The binder covers a surface formed by helices of the target, a loop near its N-terminus and a short loop further along the chain. Nonpolar side chains line much of this patch, alongside a glutamate and exposed backbone groups. The target is a HigA family addiction module antidote protein from unclassified Candidatus Rokubacteria, and the binder is a nanobody. All structures and effects described here are computed predictions, and real binding may differ.

Target sequence: MKPRHPIHPGEILLEEFLRPAGLHQRQLAAKLGWTAAKLNELVKGKRGVTADSALDLAKALGTSPELWMNLQMMWDLRRAEIRRKAS

Starting nanobody sequence: DVQLVESGGGLVQPGGSLRLSCAASGDIFISFRAGWYRQAPGKQRELVATISERDKTKYADSVKGRFTISRDNAKNTVYLQMNSLRPEDTAVYYCNARVILRSGSFRKYWGQGTLVTVSS

Modelled complex:
């Protein structure tokens, strides 16, 4: 069991929303009013979810915005814990 | 860790009703999605119904209008109300949950199943 690898919100977006729906990143970026680069960075885990992005994602995907904020909060917290134990 | 336990299965006559429950225990932070699947003897497991984090539901065509998925967040329990049951609904019913644990990990869980038999 590998409990120390929290999931990034971008991985949830890719694996649980985009892939099951057959929805390409470009299609979702257009729906969100985002650049393709912004969405790709989120999907690759290089960009976090801000409150504004959480609101956009919630509207486009039919989720609560709190889902995305809670995923981001958990990512940040668990990543910080890992860093502190490594020091 | 998380454990899913189904209950409410049994023997019922055609046209009857049953209510299945799936109780979850453990360190769940987010219950992202839950669902009911069924598997009849000699057949592949098939989706029956799902419910999203925001209570959006989807149903297999074969059960639409007869089955209703719902949940009670206070009890960490998902339900399947099955009305107007038919012999072809006979199967082992499994619940499935996709959750974020308090560790931040994303996990998918299955229950052990509950048998539903529709027969005169």

Residues are numbered sequentially along each chain, without an antibody numbering scheme, and every mutation is in the binder. In the starting CDR1, Phe29 rests on target Asn70, Met73 and Met74, Ile30 on target Leu67 and Leu71, and Phe32 on target Ile12, Glu16, Phe17 and Leu67. Binder Arg33 and Arg98 form salt bridges with target Glu16. CDR2 meets the loop around target Ser64, while CDR3 runs past target Ile7 and reaches target Arg78. Each mutant is made from and compared with the baseline, meaning the best design so far.

Glu53Leu, in CDR2, gives a large predicted loss. The baseline glutamate hydrogen bonds to both the backbone and the side chain of target Ser64 and lies against target Leu67. With leucine, the nanobody has no reliable predicted placement. A leucine side chain cannot accept hydrogen bonds, so losing this polar anchor is the likely cause.

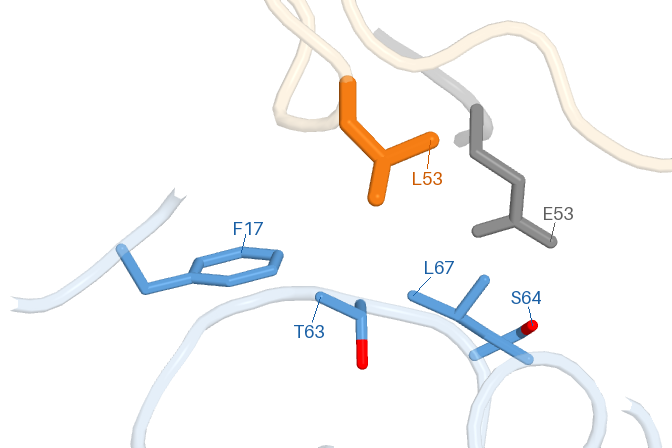
Glu53Leu is shown with the old side chain in gray, the new one in orange, and target Phe17, Thr63, Ser64 and Leu67 in blue. In every panel, a dashed line is a polar contact in that particular model; some don't hold up in repeat predictions, and the text doesn't count them.

The CDR3 mutant Arg107Phe is predicted to bind worse. The arginine has no consistent contact with the target, and the phenylalanine only grazes target Arg4. These contacts do not explain the loss, and the starting design remains the baseline.

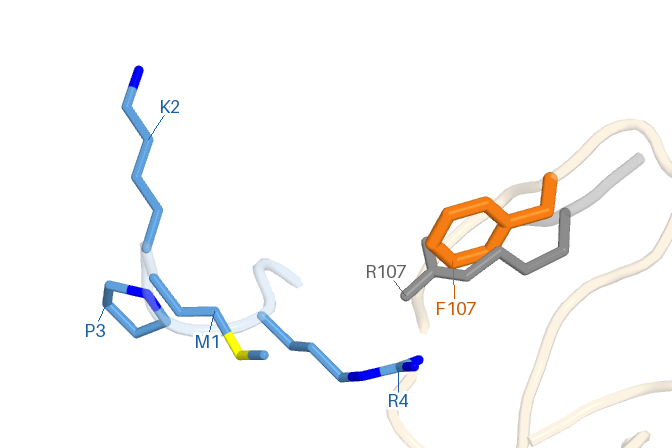
Arg107Phe is shown with target Met1, Lys2, Pro3 and Arg4.

Ile30Leu in CDR1 and Ile100Val in CDR3 together bring a predicted gain. Leu30 keeps the isoleucine's contacts with target Leu67 and Leu71. Ile100 also sits against target Leu71, whereas the shorter valine only brushes that residue and target Ile7. The new pair may fit more comfortably around the leucine they share, but neither mutation can be credited alone. Both enter the baseline.

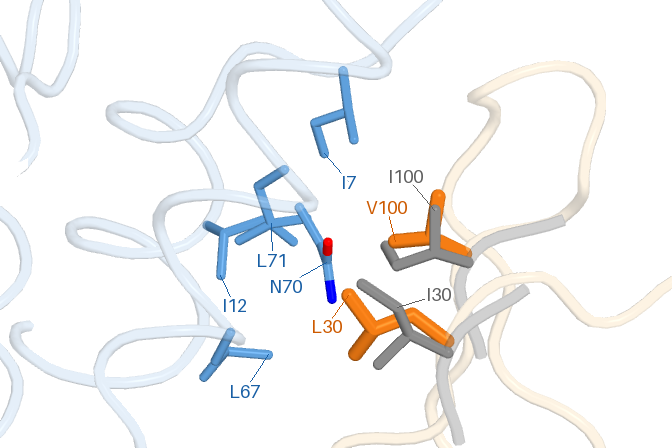
Ile30Leu and Ile100Val appear among target Ile7, Ile12, Leu67, Asn70 and Leu71.

Combining Phe32Ser in CDR1 with Gly104Asp in CDR3 produces a large predicted loss. In the baseline, Phe32 covers target Ile12, Glu16 and Leu67, and Gly104 makes a backbone-to-backbone hydrogen bond with target Ile7. The mutant's position on the target is uncertain. Serine gives up a broad nonpolar surface, and aspartate adds bulk and charge where the two backbones meet, so either could be responsible.

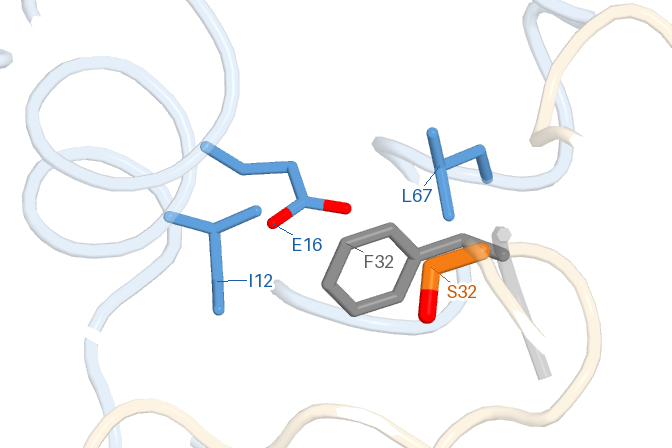
Phe32Ser is drawn beside target Ile12, Glu16 and Leu67.

With Ser105Arg in CDR3, the nanobody is predicted to bind better. The serine's hydrogen bond to the backbone of target His5 gives way to a glancing contact with that residue. Elsewhere, binder Arg33 gains a hydrogen bond to the backbone of target Glu16, binder Val100 settles against target Ile7, and binder Arg107 is no longer close to the like charge of target Arg4. The benefit may come from these surrounding adjustments more than from the new arginine's own contact. Arg105 is carried forward.

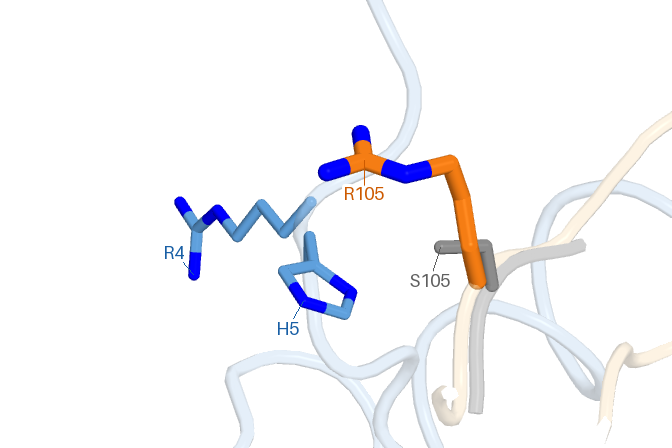
Ser105Arg is shown next to target Arg4 and His5.

Arg54Ser, in CDR2, leaves predicted binding about the same. Arginine lies along target Thr63 and Ser64 and hydrogen bonds to the Thr63 backbone, while serine bonds to the backbone of target Gly62. One way of holding this loop seems to substitute for the other. The baseline keeps Arg54.

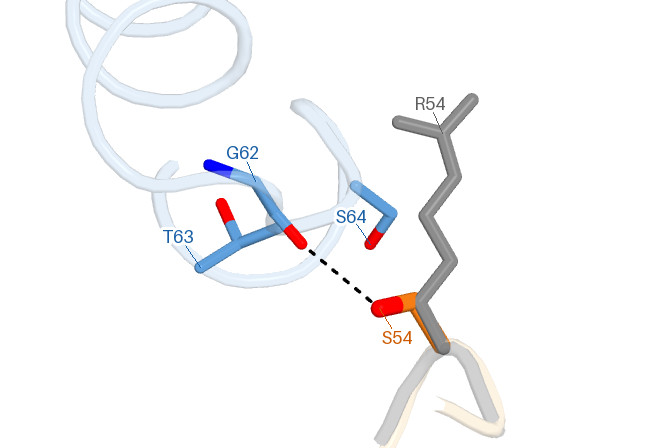
Arg54Ser appears with target Gly62, Thr63 and Ser64.

Phe32Leu yields a predicted gain. In the current baseline the phenylalanine contacts target Ile12 and Glu16 but no longer target Leu67. Leucine keeps those contacts and reaches Leu67 as well. An aromatic ring is evidently unnecessary here, and a smaller, branched nonpolar side chain may fit better between these helical residues. Leu32 joins the baseline.

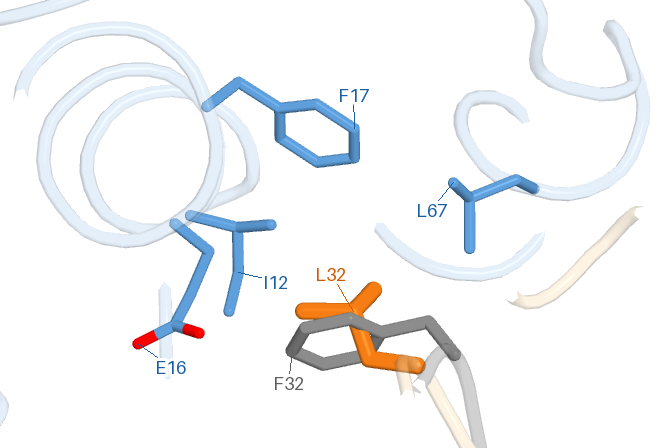
Phe32Leu is drawn among target Ile12, Glu16, Phe17 and Leu67.

Glu53Leu, repeated on this newer baseline, is again predicted to bind far worse. The glutamate still hydrogen bonds to the backbone and side chain of target Ser64 and touches target Leu67, and without it no dependable complex emerges. The mutations adopted in CDR1 and CDR3 apparently cannot make up for this CDR2 anchor.

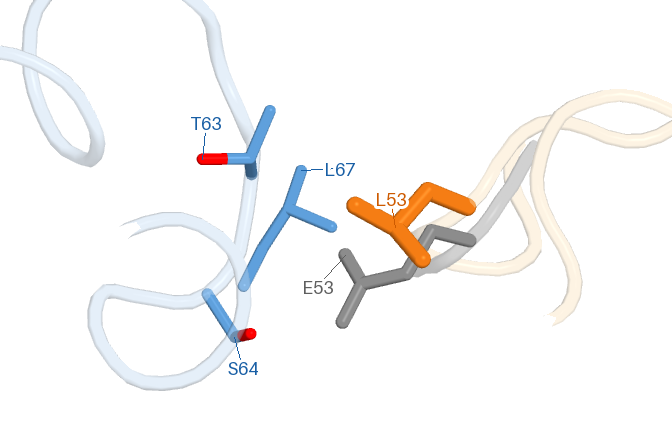
Glu53Leu is laid onto the earlier design's pose, with target Thr63, Ser64 and Leu67.

Phe106His, in CDR3, causes a large predicted loss. The phenylalanine spans target Pro3, Ile7, Ile12 and Glu16, linking the N-terminal loop to a helix. The histidine mutant cannot be placed with confidence. Histidine keeps a flat ring but is smaller and more polar, which probably suits this largely hydrophobic patch poorly.

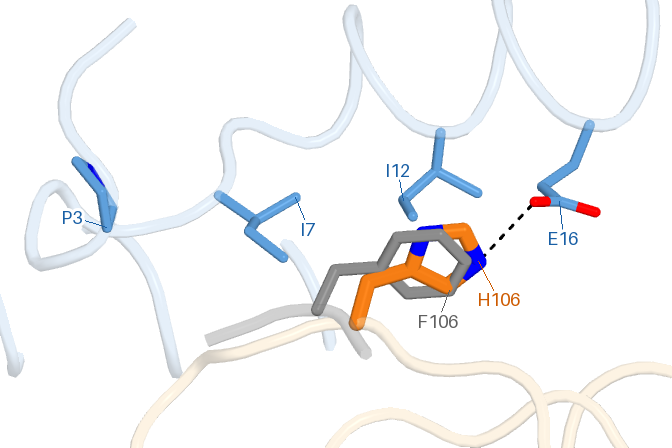
Phe106His is shown against target Pro3, Ile7, Ile12 and Glu16.

The CDR1 double mutant Phe29Tyr and Leu32Lys is predicted to bind much worse. Baseline Phe29 lies on target Asn70, Met73 and Met74, and Leu32 on target Ile12, Glu16 and Leu67. The mutant's contacts are too uncertain to describe. Lysine might be expected to pair with target Glu16, but its charge would also sit among nonpolar residues. That is a plausible cost, although the tyrosine's added hydroxyl cannot be ruled out.

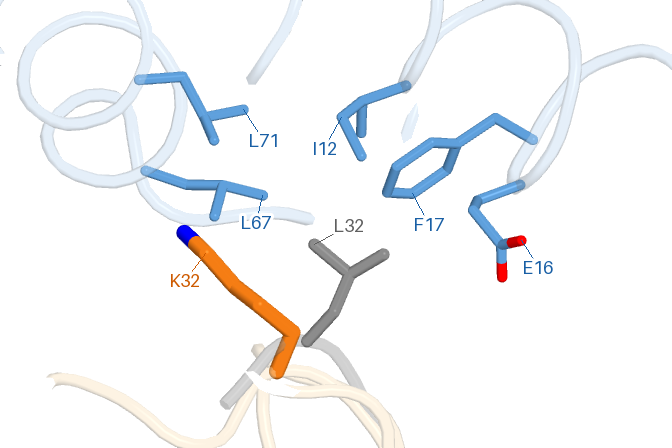
Leu32Lys is laid onto the earlier design's pose, among target Ile12, Glu16, Phe17, Leu67 and Leu71.

For Gly104Leu, the result is a large predicted loss. The backbone hydrogen bond to target Ile7 survives, and leucine adds contacts with target Pro6 and Met74, so the contacts alone do not account for the outcome. Glycine may allow a loop shape or a close approach that a bulky side chain strains. Touching more of the target does not necessarily improve a design.

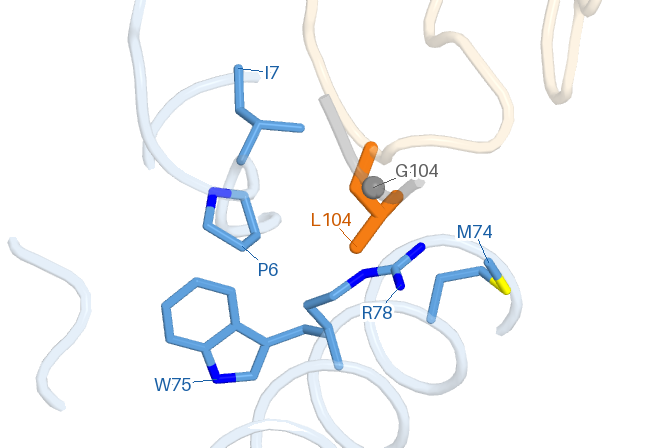
Gly104Leu appears with target Pro6, Ile7, Met74, Trp75 and Arg78.

Ser31Ile, in CDR1, makes no appreciable difference to predicted binding. Neither side chain has a lasting contact with the target, which probably explains the tolerance. Nearby, binder Leu32 picks up target Phe17 while binder Val100 loses its packing against target Ile7. Ser31 stays in the baseline.

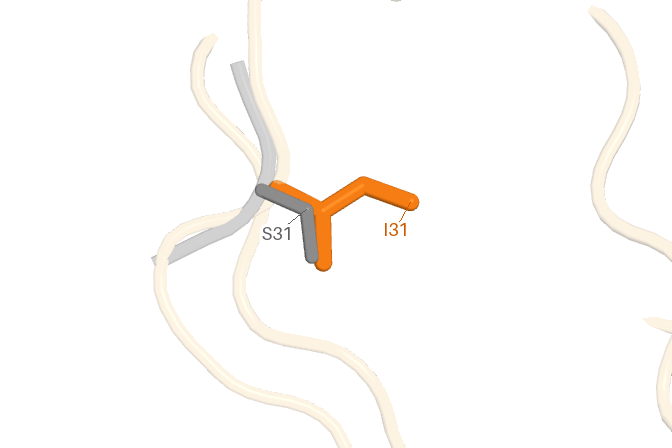
Ser31Ile is shown with no target residue close enough to be drawn.

Pairing Phe29Glu with Phe106Leu leads to a large predicted loss. It removes both the ring on target Asn70, Met73 and Met74 and the ring on target Pro3, Ile7, Ile12 and Glu16, and no clear binding arrangement remains. Glutamate brings charge to a methionine-rich surface, and leucine may cover less of the other patch. Their separate effects are unknown.

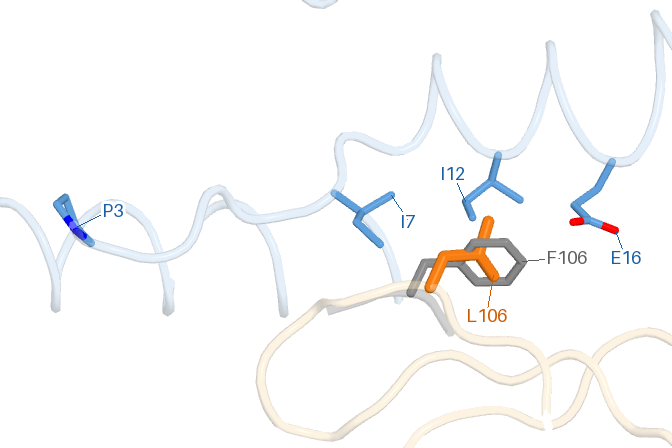
Phe106Leu is drawn with target Pro3, Ile7, Ile12 and Glu16.

Phe106Gly on its own is predicted to bind far worse. Of the ring's contacts with target Pro3, Ile7, Ile12 and Glu16, only a faint touch on Ile7 is left. Binder Leu32 also loses target Leu67, and a new hydrogen bond from the backbone of binder Ser103 to target Arg78 does not compensate. Together with the histidine mutant, this suggests that position 106 needs both bulk and nonpolar character.

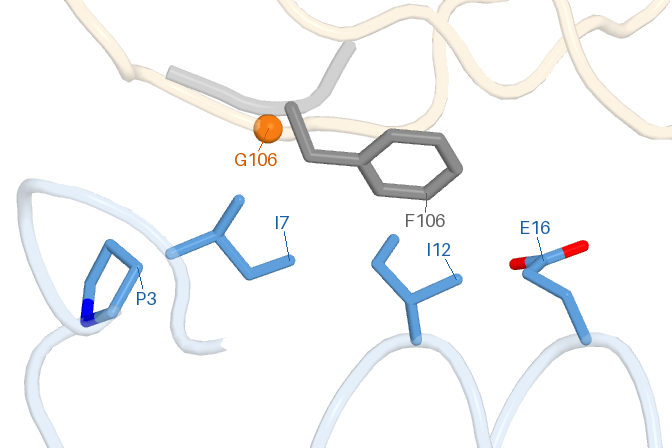
Phe106Gly is shown beside target Pro3, Ile7, Ile12 and Glu16.

Lys56Arg in CDR2 and Leu101Thr in CDR3 leave predicted binding essentially unchanged. Neither original residue engages the target consistently. The arginine now lies against target Gly62, and the threonine skims target Met74. These peripheral contacts seem to add little, though opposing effects could cancel. Neither mutation is kept.

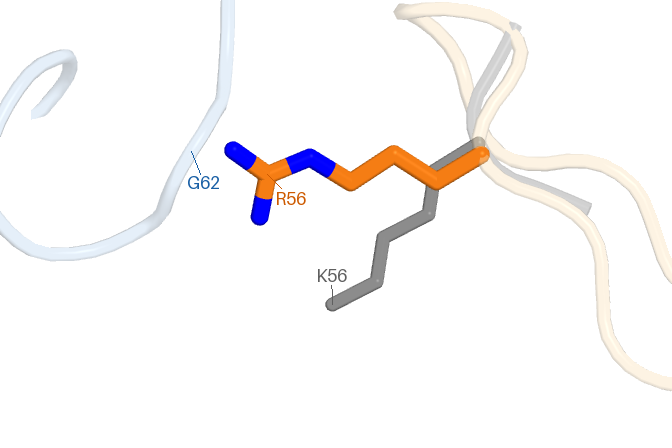
Lys56Arg appears next to target Gly62.

Gly104Ser with Phe106Ile results in a large predicted loss. In the baseline, the glycine bonds to the backbone of target Ile7 and the phenylalanine covers that residue along with target Pro3, Ile12 and Glu16. The mutant has no well-defined position. Serine may disturb the loop, and isoleucine, though nonpolar, lacks the ring's flat shape. Both positions are sensitive to single mutations, so either could contribute.

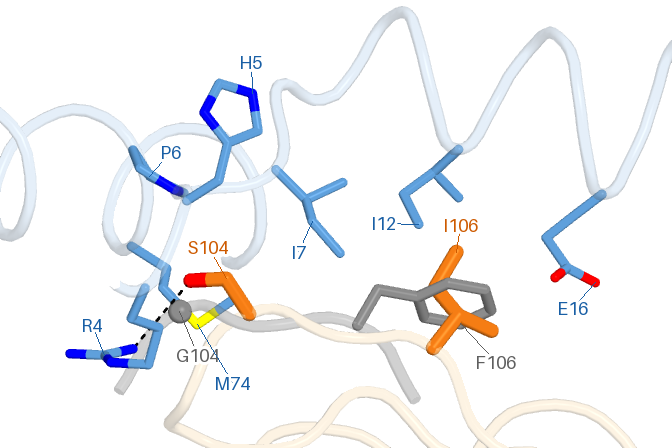
Phe106Ile and Gly104Ser are drawn with target Arg4, His5, Pro6, Ile7, Ile12, Glu16 and Met74.

The mutant carrying Leu32Gly and Val100Ile is predicted to bind much worse. Baseline Leu32 contacts target Ile12, Glu16 and Leu67, and Val100 contacts target Ile7, but the mutant's interface cannot be modelled reliably. Removing the leucine side chain probably leaves a gap. Isoleucine restores the starting residue at position 100, which makes it the less likely cause, although it is not tested alone.

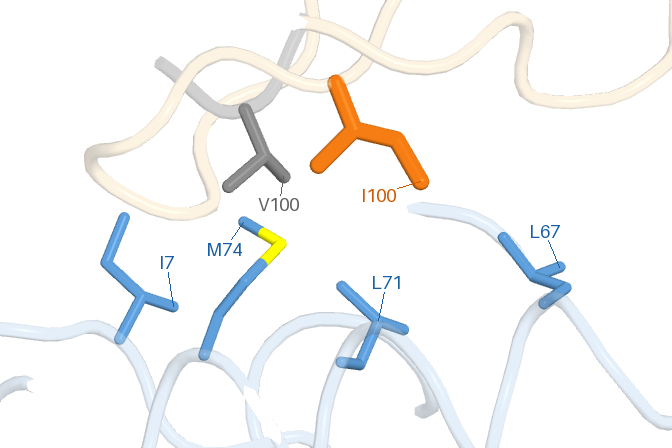
Val100Ile is shown among target Ile7, Leu67, Leu71 and Met74.

The best design overall carries Ile30Leu, Phe32Leu, Ile100Val and Ser105Arg. It is predicted to bind far better than the starting nanobody, and its interface is modelled with confidence. In this complex, binder Arg105 rests against target His5, and binder Lys108 joins Arg33 and Arg98 in forming salt bridges with target Glu16.

Final nanobody sequence: DVQLVESGGGLVQPGGSLRLSCAASGDIFLSLRAGWYRQAPGKQRELVATISERDKTKYADSVKGRFTISRDNAKNTVYLQMNSLRPEDTAVYYCNARVVLRSGRFRKYWGQGTLVTVSS

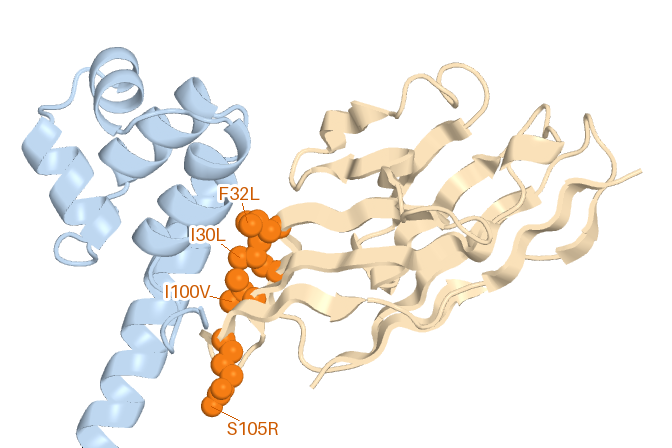
The whole final complex is shown with the target in pale blue, the binder in pale orange, and the side chains that differ from the start as orange spheres.

The predictions favor a binder that covers this target's nonpolar surface with side chains of the appropriate shape. The clearest cases are phenylalanine at binder position 106, over target Pro3, Ile7 and Ile12, and leucine at position 32, between target Ile12 and Leu67. Binder Leu30 and Val100 are favored as a pair. Binder Phe29 covers target Met73 and Met74, but it is only ever mutated alongside another residue, so its own importance is less certain.

Around that core, the predictions favor glutamate at binder position 53 to hydrogen bond with target Ser64, glycine at 104 where the backbone meets target Ile7, and arginine at 105. The best design also surrounds target Glu16 with positive charges and bonds to target Arg78 through the backbone of binder Arg102, although no mutant tests these directly. Binder positions 31, 54, 56 and 101 accept the substitutions tried with little predicted effect. The changes to avoid are a nonpolar replacement for Glu53, bulk at 104, a smaller or more polar residue at 106, and phenylalanine in place of Arg107. On the weaker evidence of double mutants, tiny or charged side chains at position 32 are also best avoided.